The starting design is a 65-residue minibinder that sits against a bacterial universal stress protein, with one strand running along the edge of the target's β-sheet and a helix lying beside it.

Target sequence: MIEINKILIPTDFSETAQAATQYAVELAKKFDAKLHLLHVIEDPVVYMPMFESYALPPKEDFENFAETRLENWILDEDKEGLTIETEWVHGNPFVDILKCAKREDADLIVVGTHGRSFTAHLLLGSVAEKVVRKAKCPVLTVRPQGHQFIHPGMADDE

Starting binder: NEPDDEIALGRRTIDATFEPVPGDRTEVSVRIRVAGGRDRSFREIVERSSVIDVLVDDIREVIRQ

All structures and outcomes described here are computed predictions, not experimental measurements.

In the binder's first strand, Arg12, Ile14 and Ala16 form backbone hydrogen bonds with target Val139 and Thr141. From the binder's helix, Ile52, Leu55, Val56 and Ile59 cover a largely hydrophobic surface made of target Tyr23, Leu27, Lys30 and Phe31, while binder Asp53 forms a salt bridge with that lysine.

I14F/I63Y in the binder produces looser predicted binding than the starting design. Strand residue Ile14 normally rests on target Leu140, and helix residue Ile63 on target Ile2 and Ile4. The mutant has no reliable bound position, perhaps because aromatic rings are too bulky for one or both sites.

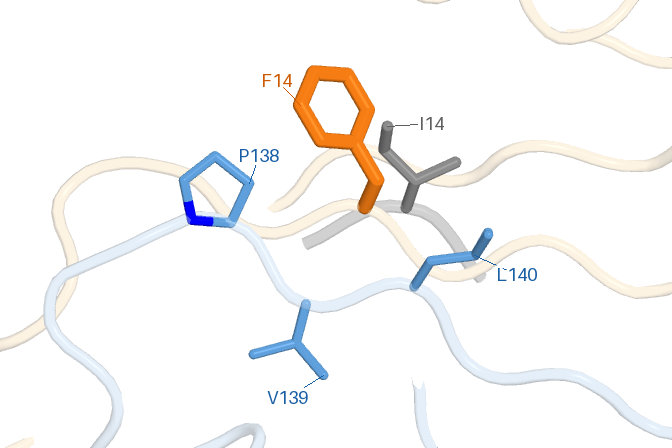
I14F beside target Pro138, Val139 and Leu140, with the old side chain in gray, the new one in orange and target residues in blue. These views use one predicted model apiece and draw its polar contacts as dashes; only those that persist from model to model count as bonds in the text.

The interaction made by the R12Y/T13M/F18N/L55M mutant is predicted to lose strength against the starting design. Beforehand, binder Arg12 touches target Pro138, binder Thr13 touches target Val132, and binder Phe18 and Leu55 share target Tyr23. Afterwards the placement is uncertain. Polar asparagine seems a poor partner for the tyrosine ring, but any of the four changes could contribute.

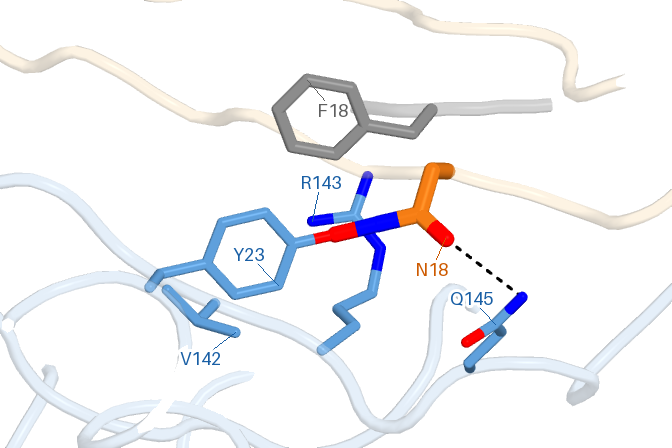
F18N near target Tyr23, Val142, Arg143 and Gln145.

Predicted affinity for D4L/R12M/P20A/I59Q is compromised, and no dependable complex emerges. Binder Asp4 and Pro20 only graze the target, whereas Arg12 belongs to the paired strand and Ile59 lies against target Leu27 and Phe31. Placing a glutamine amide among those nonpolar side chains is a plausible cost.

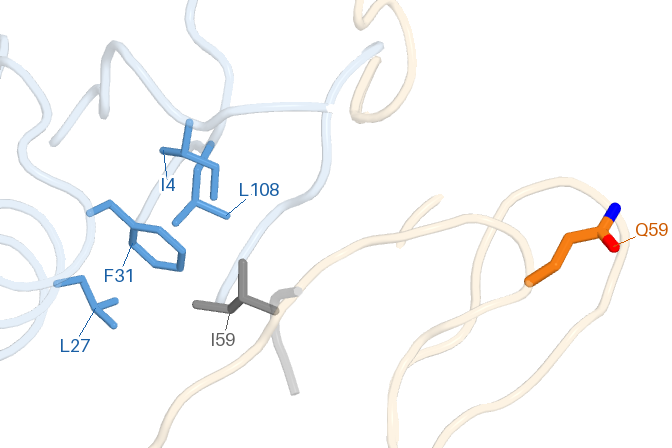
I59Q, overlaid on the earlier pose, with target Ile4, Leu27, Phe31 and Leu108.

N1P/F18L/R33F/I63A produces tighter predicted binding than the starting design, and this mutant becomes the best design so far. Binder Leu18 keeps the hydrophobic contact with target Tyr23, and the shorter Ala63 retains target Ile2 but gives up Ile4. Binder Ile59 now reaches that Ile4, while binder Leu55 moves from target Tyr23 to Leu140. Binder positions 1 and 33 make no lasting contact. Smaller side chains may let the helix settle differently, though no single change can be credited.

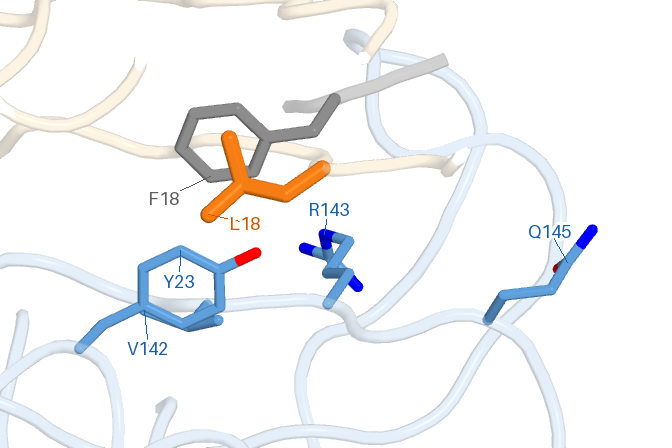
F18L near target Tyr23, Val142, Arg143 and Gln145.

The modelled interaction of the E6A mutant loses a great deal of strength against the best design so far, and its position becomes unreliable. Glu6 lies in a binder loop with no persistent target contact, so the contacts do not explain the loss.

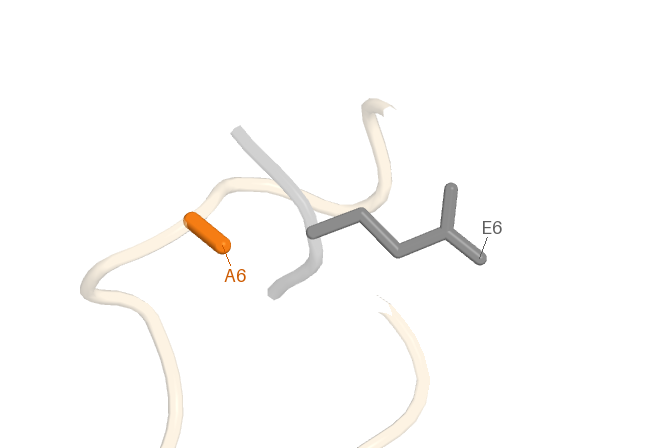
E6A, with no target residue close enough to be drawn.

Predicted affinity for T13V/T26I is improved, and both changes are kept. At binder position 13, valine replaces threonine's hydroxyl with a methyl and still touches target Val132, plausibly a better match for that nonpolar neighbour. Position 26, in the binder's second strand, stays clear of the target. The binder also shifts, bringing its Leu55 back to target Tyr23. The two changes cannot be weighed separately.

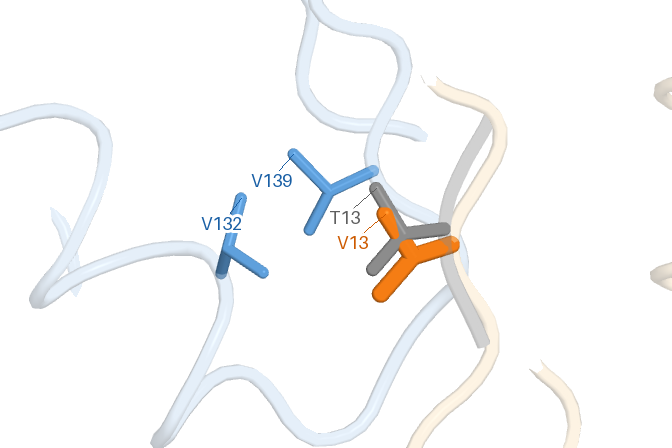
T13V beside target Val132 and Val139.

L55K, compared with the best design so far, produces much looser predicted binding. The helix leucine rests on target Tyr23, and with lysine there the binder cannot be placed with confidence. This lone change suggests that the hydrophobic surface tolerates a charge poorly.

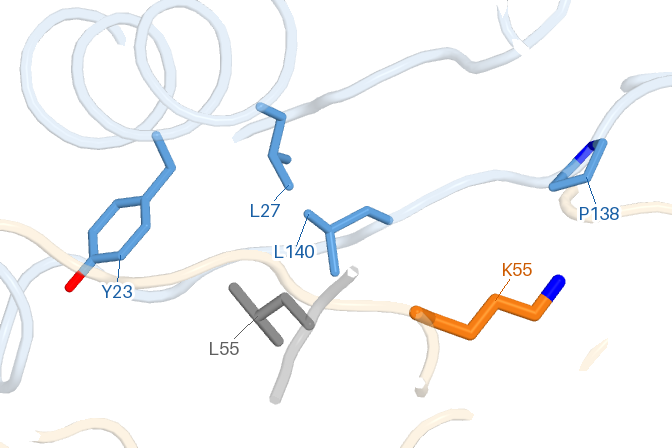
L55K, overlaid on the earlier pose, with target Tyr23, Leu27, Pro138 and Leu140.

The interaction made by the D15L/V56Y mutant weakens sharply in the prediction. Binder Leu15 touches target Val132 and Thr141 but cannot make the aspartate's hydrogen bond to Thr141. Binder Tyr56 meets target Lys30 and Phe31, as valine did. The binder shifts and gains contacts, including a salt bridge from its Glu19 to target Arg143, but its Arg12 loses hydrogen bonds to target Lys136 and Val139 and its contact with Pro138. The gains apparently do not repay loosening that end of the strand.

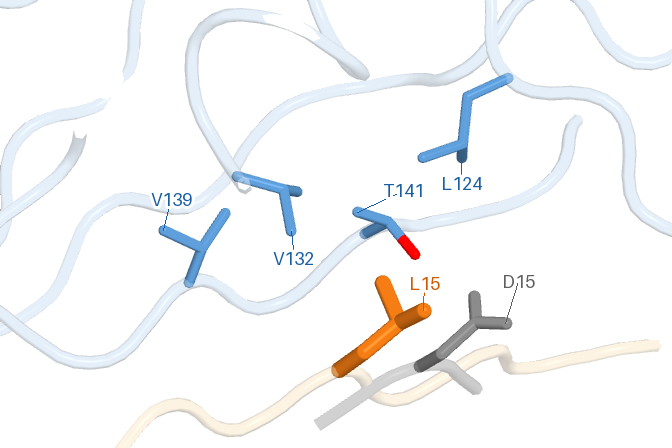
D15L among target Leu124, Val132, Val139 and Thr141.

Predicted affinity for I26A/R48K/L55T/I59M is severely compromised, with no trustworthy bound arrangement. Binder Ile26 is off the interface, but in the helix Arg48 touches target Ile150, Leu55 touches target Tyr23, and Ile59 fits among target Ile4, Leu27, Phe31 and Leu108. A small polar threonine and a flexible methionine may fill those hydrophobic sites less well.

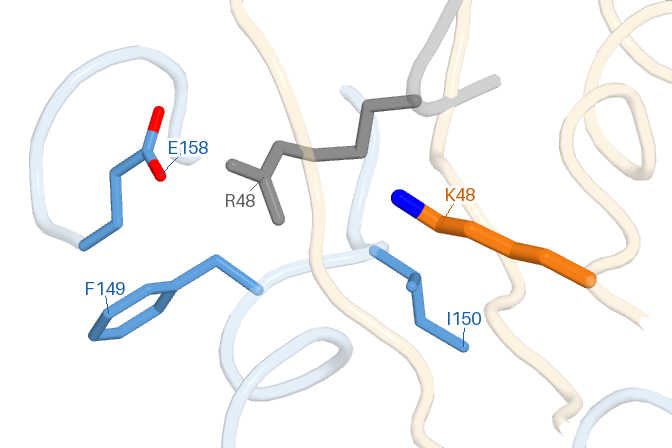
R48K, overlaid on the earlier pose, with target Phe149, Ile150 and Glu158.

E6A/E27R produces tighter predicted binding than the best design so far and is carried forward. Neither the loop position nor the second-strand position holds a steady target contact, although binder Leu18 gains a backbone hydrogen bond with target Gln145, extending the strand pairing. E6A alone was very unfavorable before T13V/T26I, so its effect seems to depend on the rest of the sequence, in a way the contacts leave unexplained.

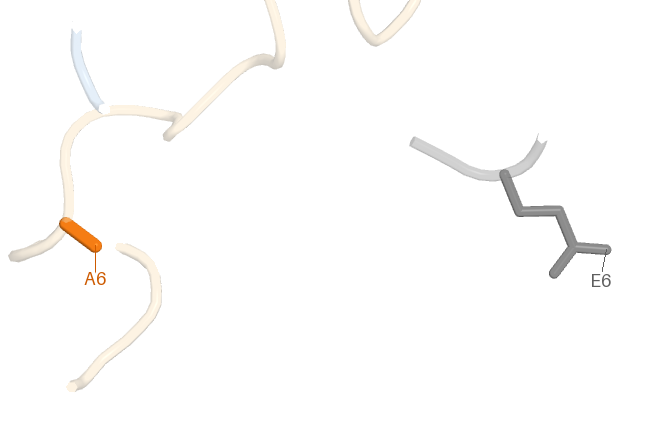
E6A, with the old binder overlaid on the new pose and no target residue near enough to draw.

The L18N/R27F mutant is predicted to lose much of the interaction's strength and has no well-defined position. Binder Leu18 rests on target Tyr23 while its backbone pairs with target Arg143 and Gln145, and binder Arg27 has no regular partner. This second loss with asparagine at position 18 suggests a need for a hydrophobic side chain, though neither mutant isolates it.

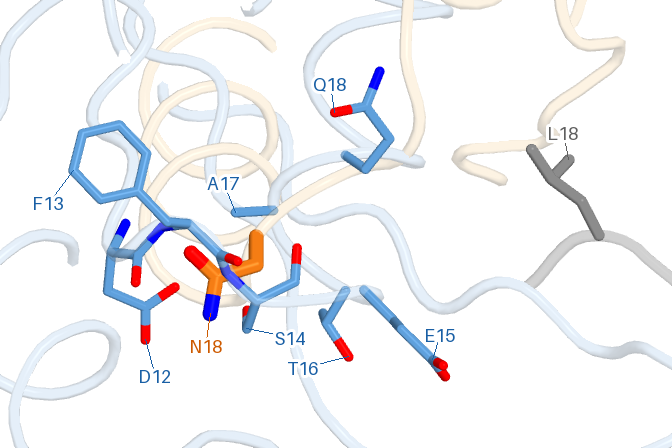
L18N, overlaid on the earlier pose, with the target stretch from Asp12 to Gln18.

Computed affinity for I14A/V62L is greatly compromised. Binder Ala14 keeps the backbone pairing with target Val139 but loses the hydrogen bonds to Thr141 and the packing against Leu140. In the helix, Leu62 lacks valine's contact with target Pro138. The binder shifts, and its Arg12 lets go of target Lys136, Pro138 and Val139. The isoleucine side chain may help hold the strand in place.

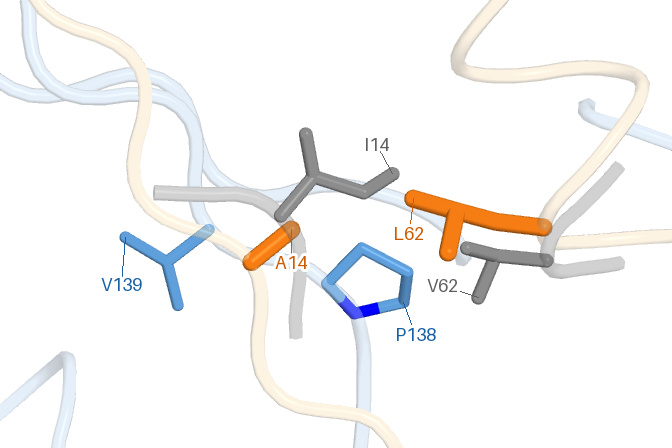
I14A/V62L, with the old binder overlaid on the new pose, beside target Pro138 and Val139.

S29R, compared with the best design so far, produces roughly equivalent predicted binding and is not kept. Neither serine nor arginine at this second-strand position makes lasting contact with the target, which fits the neutral result.

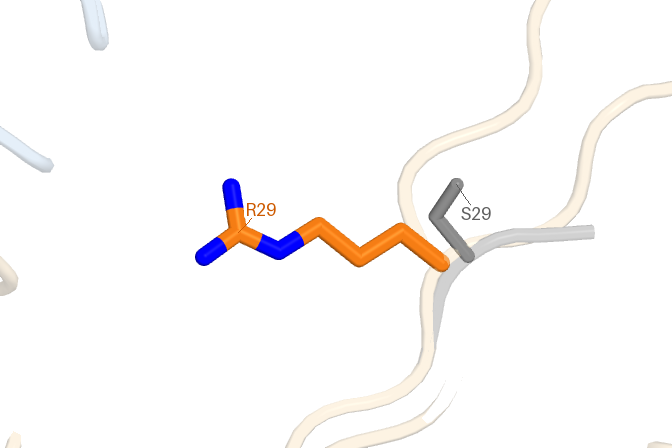
S29R, with no target residue within drawing distance.

The modelled interaction of the V13G/I14T/E19Q/P20R mutant loses considerable strength, and its placement is uncertain. All four changes fall in the binder's first strand, where Val13 and Ile14 touch target Val132 and Leu140, and Glu19 and Pro20 touch target Gln145. Glycine makes a strand more flexible and threonine adds polarity, either of which could undermine the pairing.

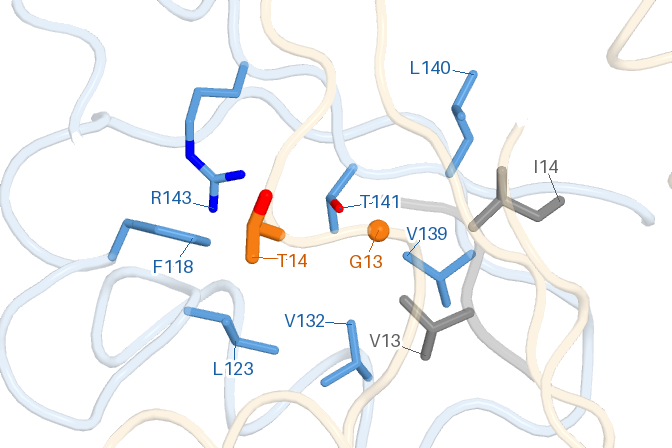
V13G/I14T, overlaid on the earlier pose, with target residues including Val132, Val139, Leu140 and Thr141.

Predicted affinity for I32A is improved, making this the best design so far. This second-strand residue has no steady target contact before or after, and binder Val62 loses its contact with target Pro138. The gain belongs to this one change, but the contacts do not account for it.

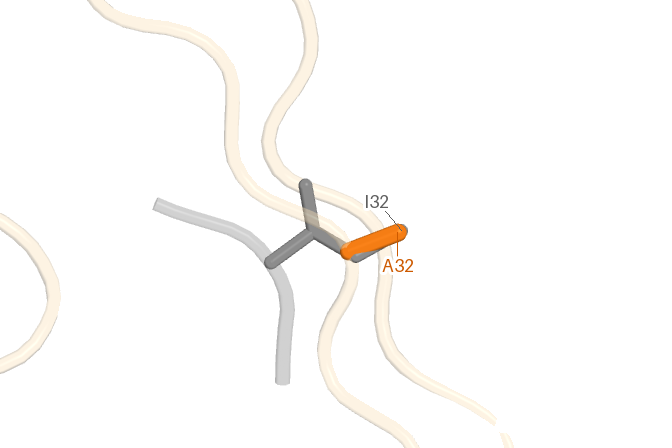
I32A, with no target residue close enough to show.

V21L/V56A produces looser predicted binding than the best design so far. Binder position 21, in the first strand, stays off the target. Binder Ala56 still touches target Lys30 and Phe31, and binder Val62 regains target Pro138. Alanine may cover its patch less fully than valine does, although V21L could also matter.

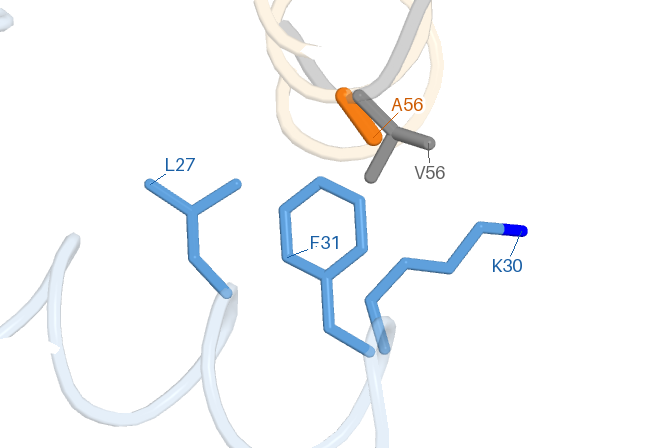
V56A beside target Leu27, Lys30 and Phe31.

The interaction made by the R11G/S29R mutant is predicted to be far weaker, with no reliable complex. Binder Arg11 sits in the loop before the paired strand, close to the like charge of target Lys136, so removing it might seem helpful. Yet S29R alone was neutral in an earlier design, which points toward R11G. Glycine may leave the entry to the strand too mobile.

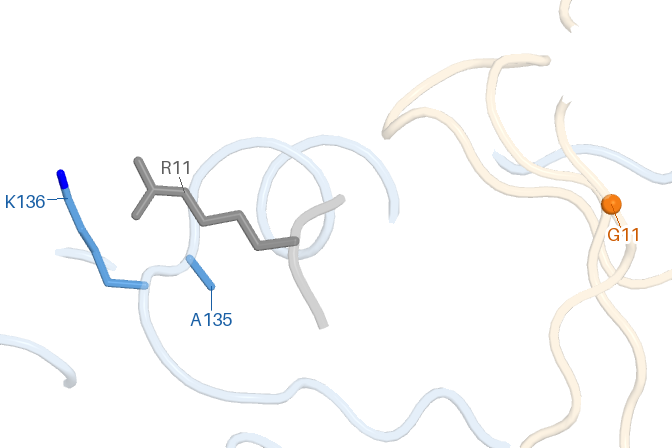
R11G, overlaid on the earlier pose, with target Ala135 and Lys136.

Expected affinity for E19A/V51S/I52L/R60K is heavily compromised, and the bound position is unresolved. Binder Glu19 normally touches target Gln145. In the helix, Val51 meets target Tyr23, Ile52 spans target Tyr23, Glu26, Leu27 and Lys30, and Arg60 leans on target Phe31. A polar serine and a differently branched leucine could both disturb packing around the tyrosine, but their effects are not separated from the others.

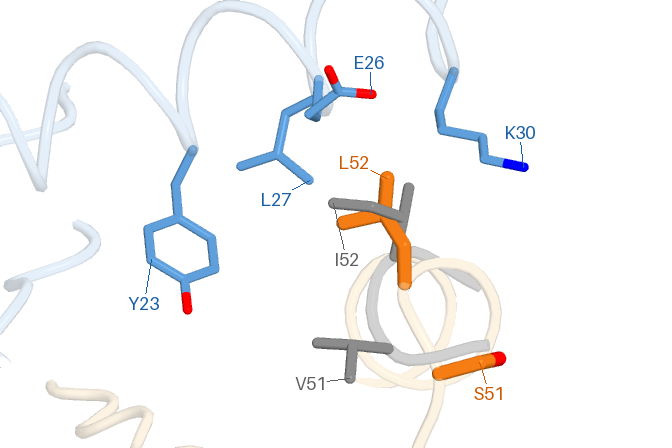
V51S/I52L against target Tyr23, Glu26, Leu27 and Lys30.

E2T/V56A produces much looser predicted binding than the best design so far. Binder loop position 2 has no lasting partner, and Ala56 again keeps target Lys30 and Phe31. The losses lie elsewhere: binder Thr17 leaves target Arg143, binder Leu18 loses its hydrogen bond with target Gln145, and binder Val51 leaves target Tyr23. Both mutants containing V56A fare worse, which hints that valine's extra bulk is useful.

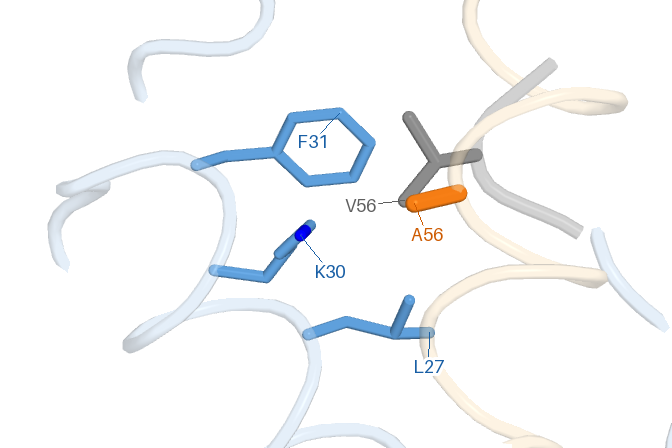
V56A with target Leu27, Lys30 and Phe31.

The overall best design is the one reached with I32A. It carries N1P/E6A/T13V/F18L/T26I/E27R/I32A/R33F/I63A, has a confidently modelled interface, and is predicted to bind far better than the start.

Final binder: PEPDDAIALGRRVIDATLEPVPGDRIRVSVRAFVAGGRDRSFREIVERSSVIDVLVDDIREVARQ

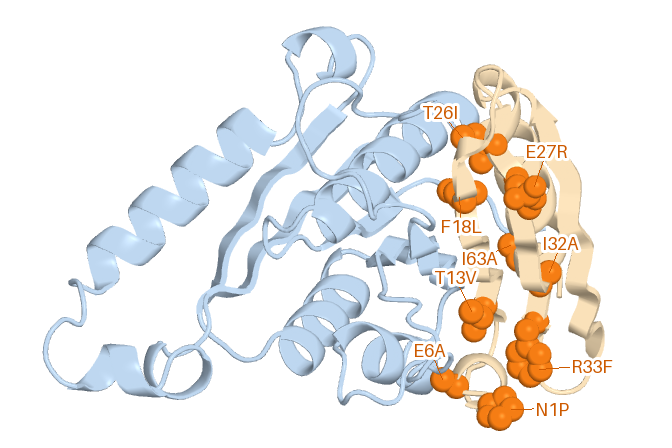
The whole final complex, with the target in pale blue, the binder in pale orange and the side chains that differ from the start as orange spheres.

For this target, the predictions favor a binder strand whose positions 12, 14, 16 and 18 pair through the backbone with target Val139, Thr141, Arg143 and Gln145. Medium-sized aliphatic side chains suit that strand: Val13 against target Val132, Ile14 against target Leu140 and Leu18 against target Tyr23. Binder Asp15 adds a hydrogen bond to target Thr141 and a salt bridge with target Arg143.

On the binder's helix, they favor branched hydrophobic residues: Val51 and Ile52 around target Tyr23, Val56 on target Lys30 and Phe31, and Ile59 among target Ile4, Leu27, Phe31 and Leu108. Binder Asp53 pairs with target Lys30, and binder Arg60 rests on target Phe31. Leucine remains the preferred residue at binder position 55, although it is not among the final design's main contacts.

The clearest thing to avoid is lysine at binder position 55. Mutants with several changes also argue, less firmly, against glycine at 11 or 13, polar side chains at 18, 51 or 59, and replacing Ile14 or Val56 with something much larger or smaller. Positions away from the interface can also move predicted binding in either direction, so they need judging within the whole sequence.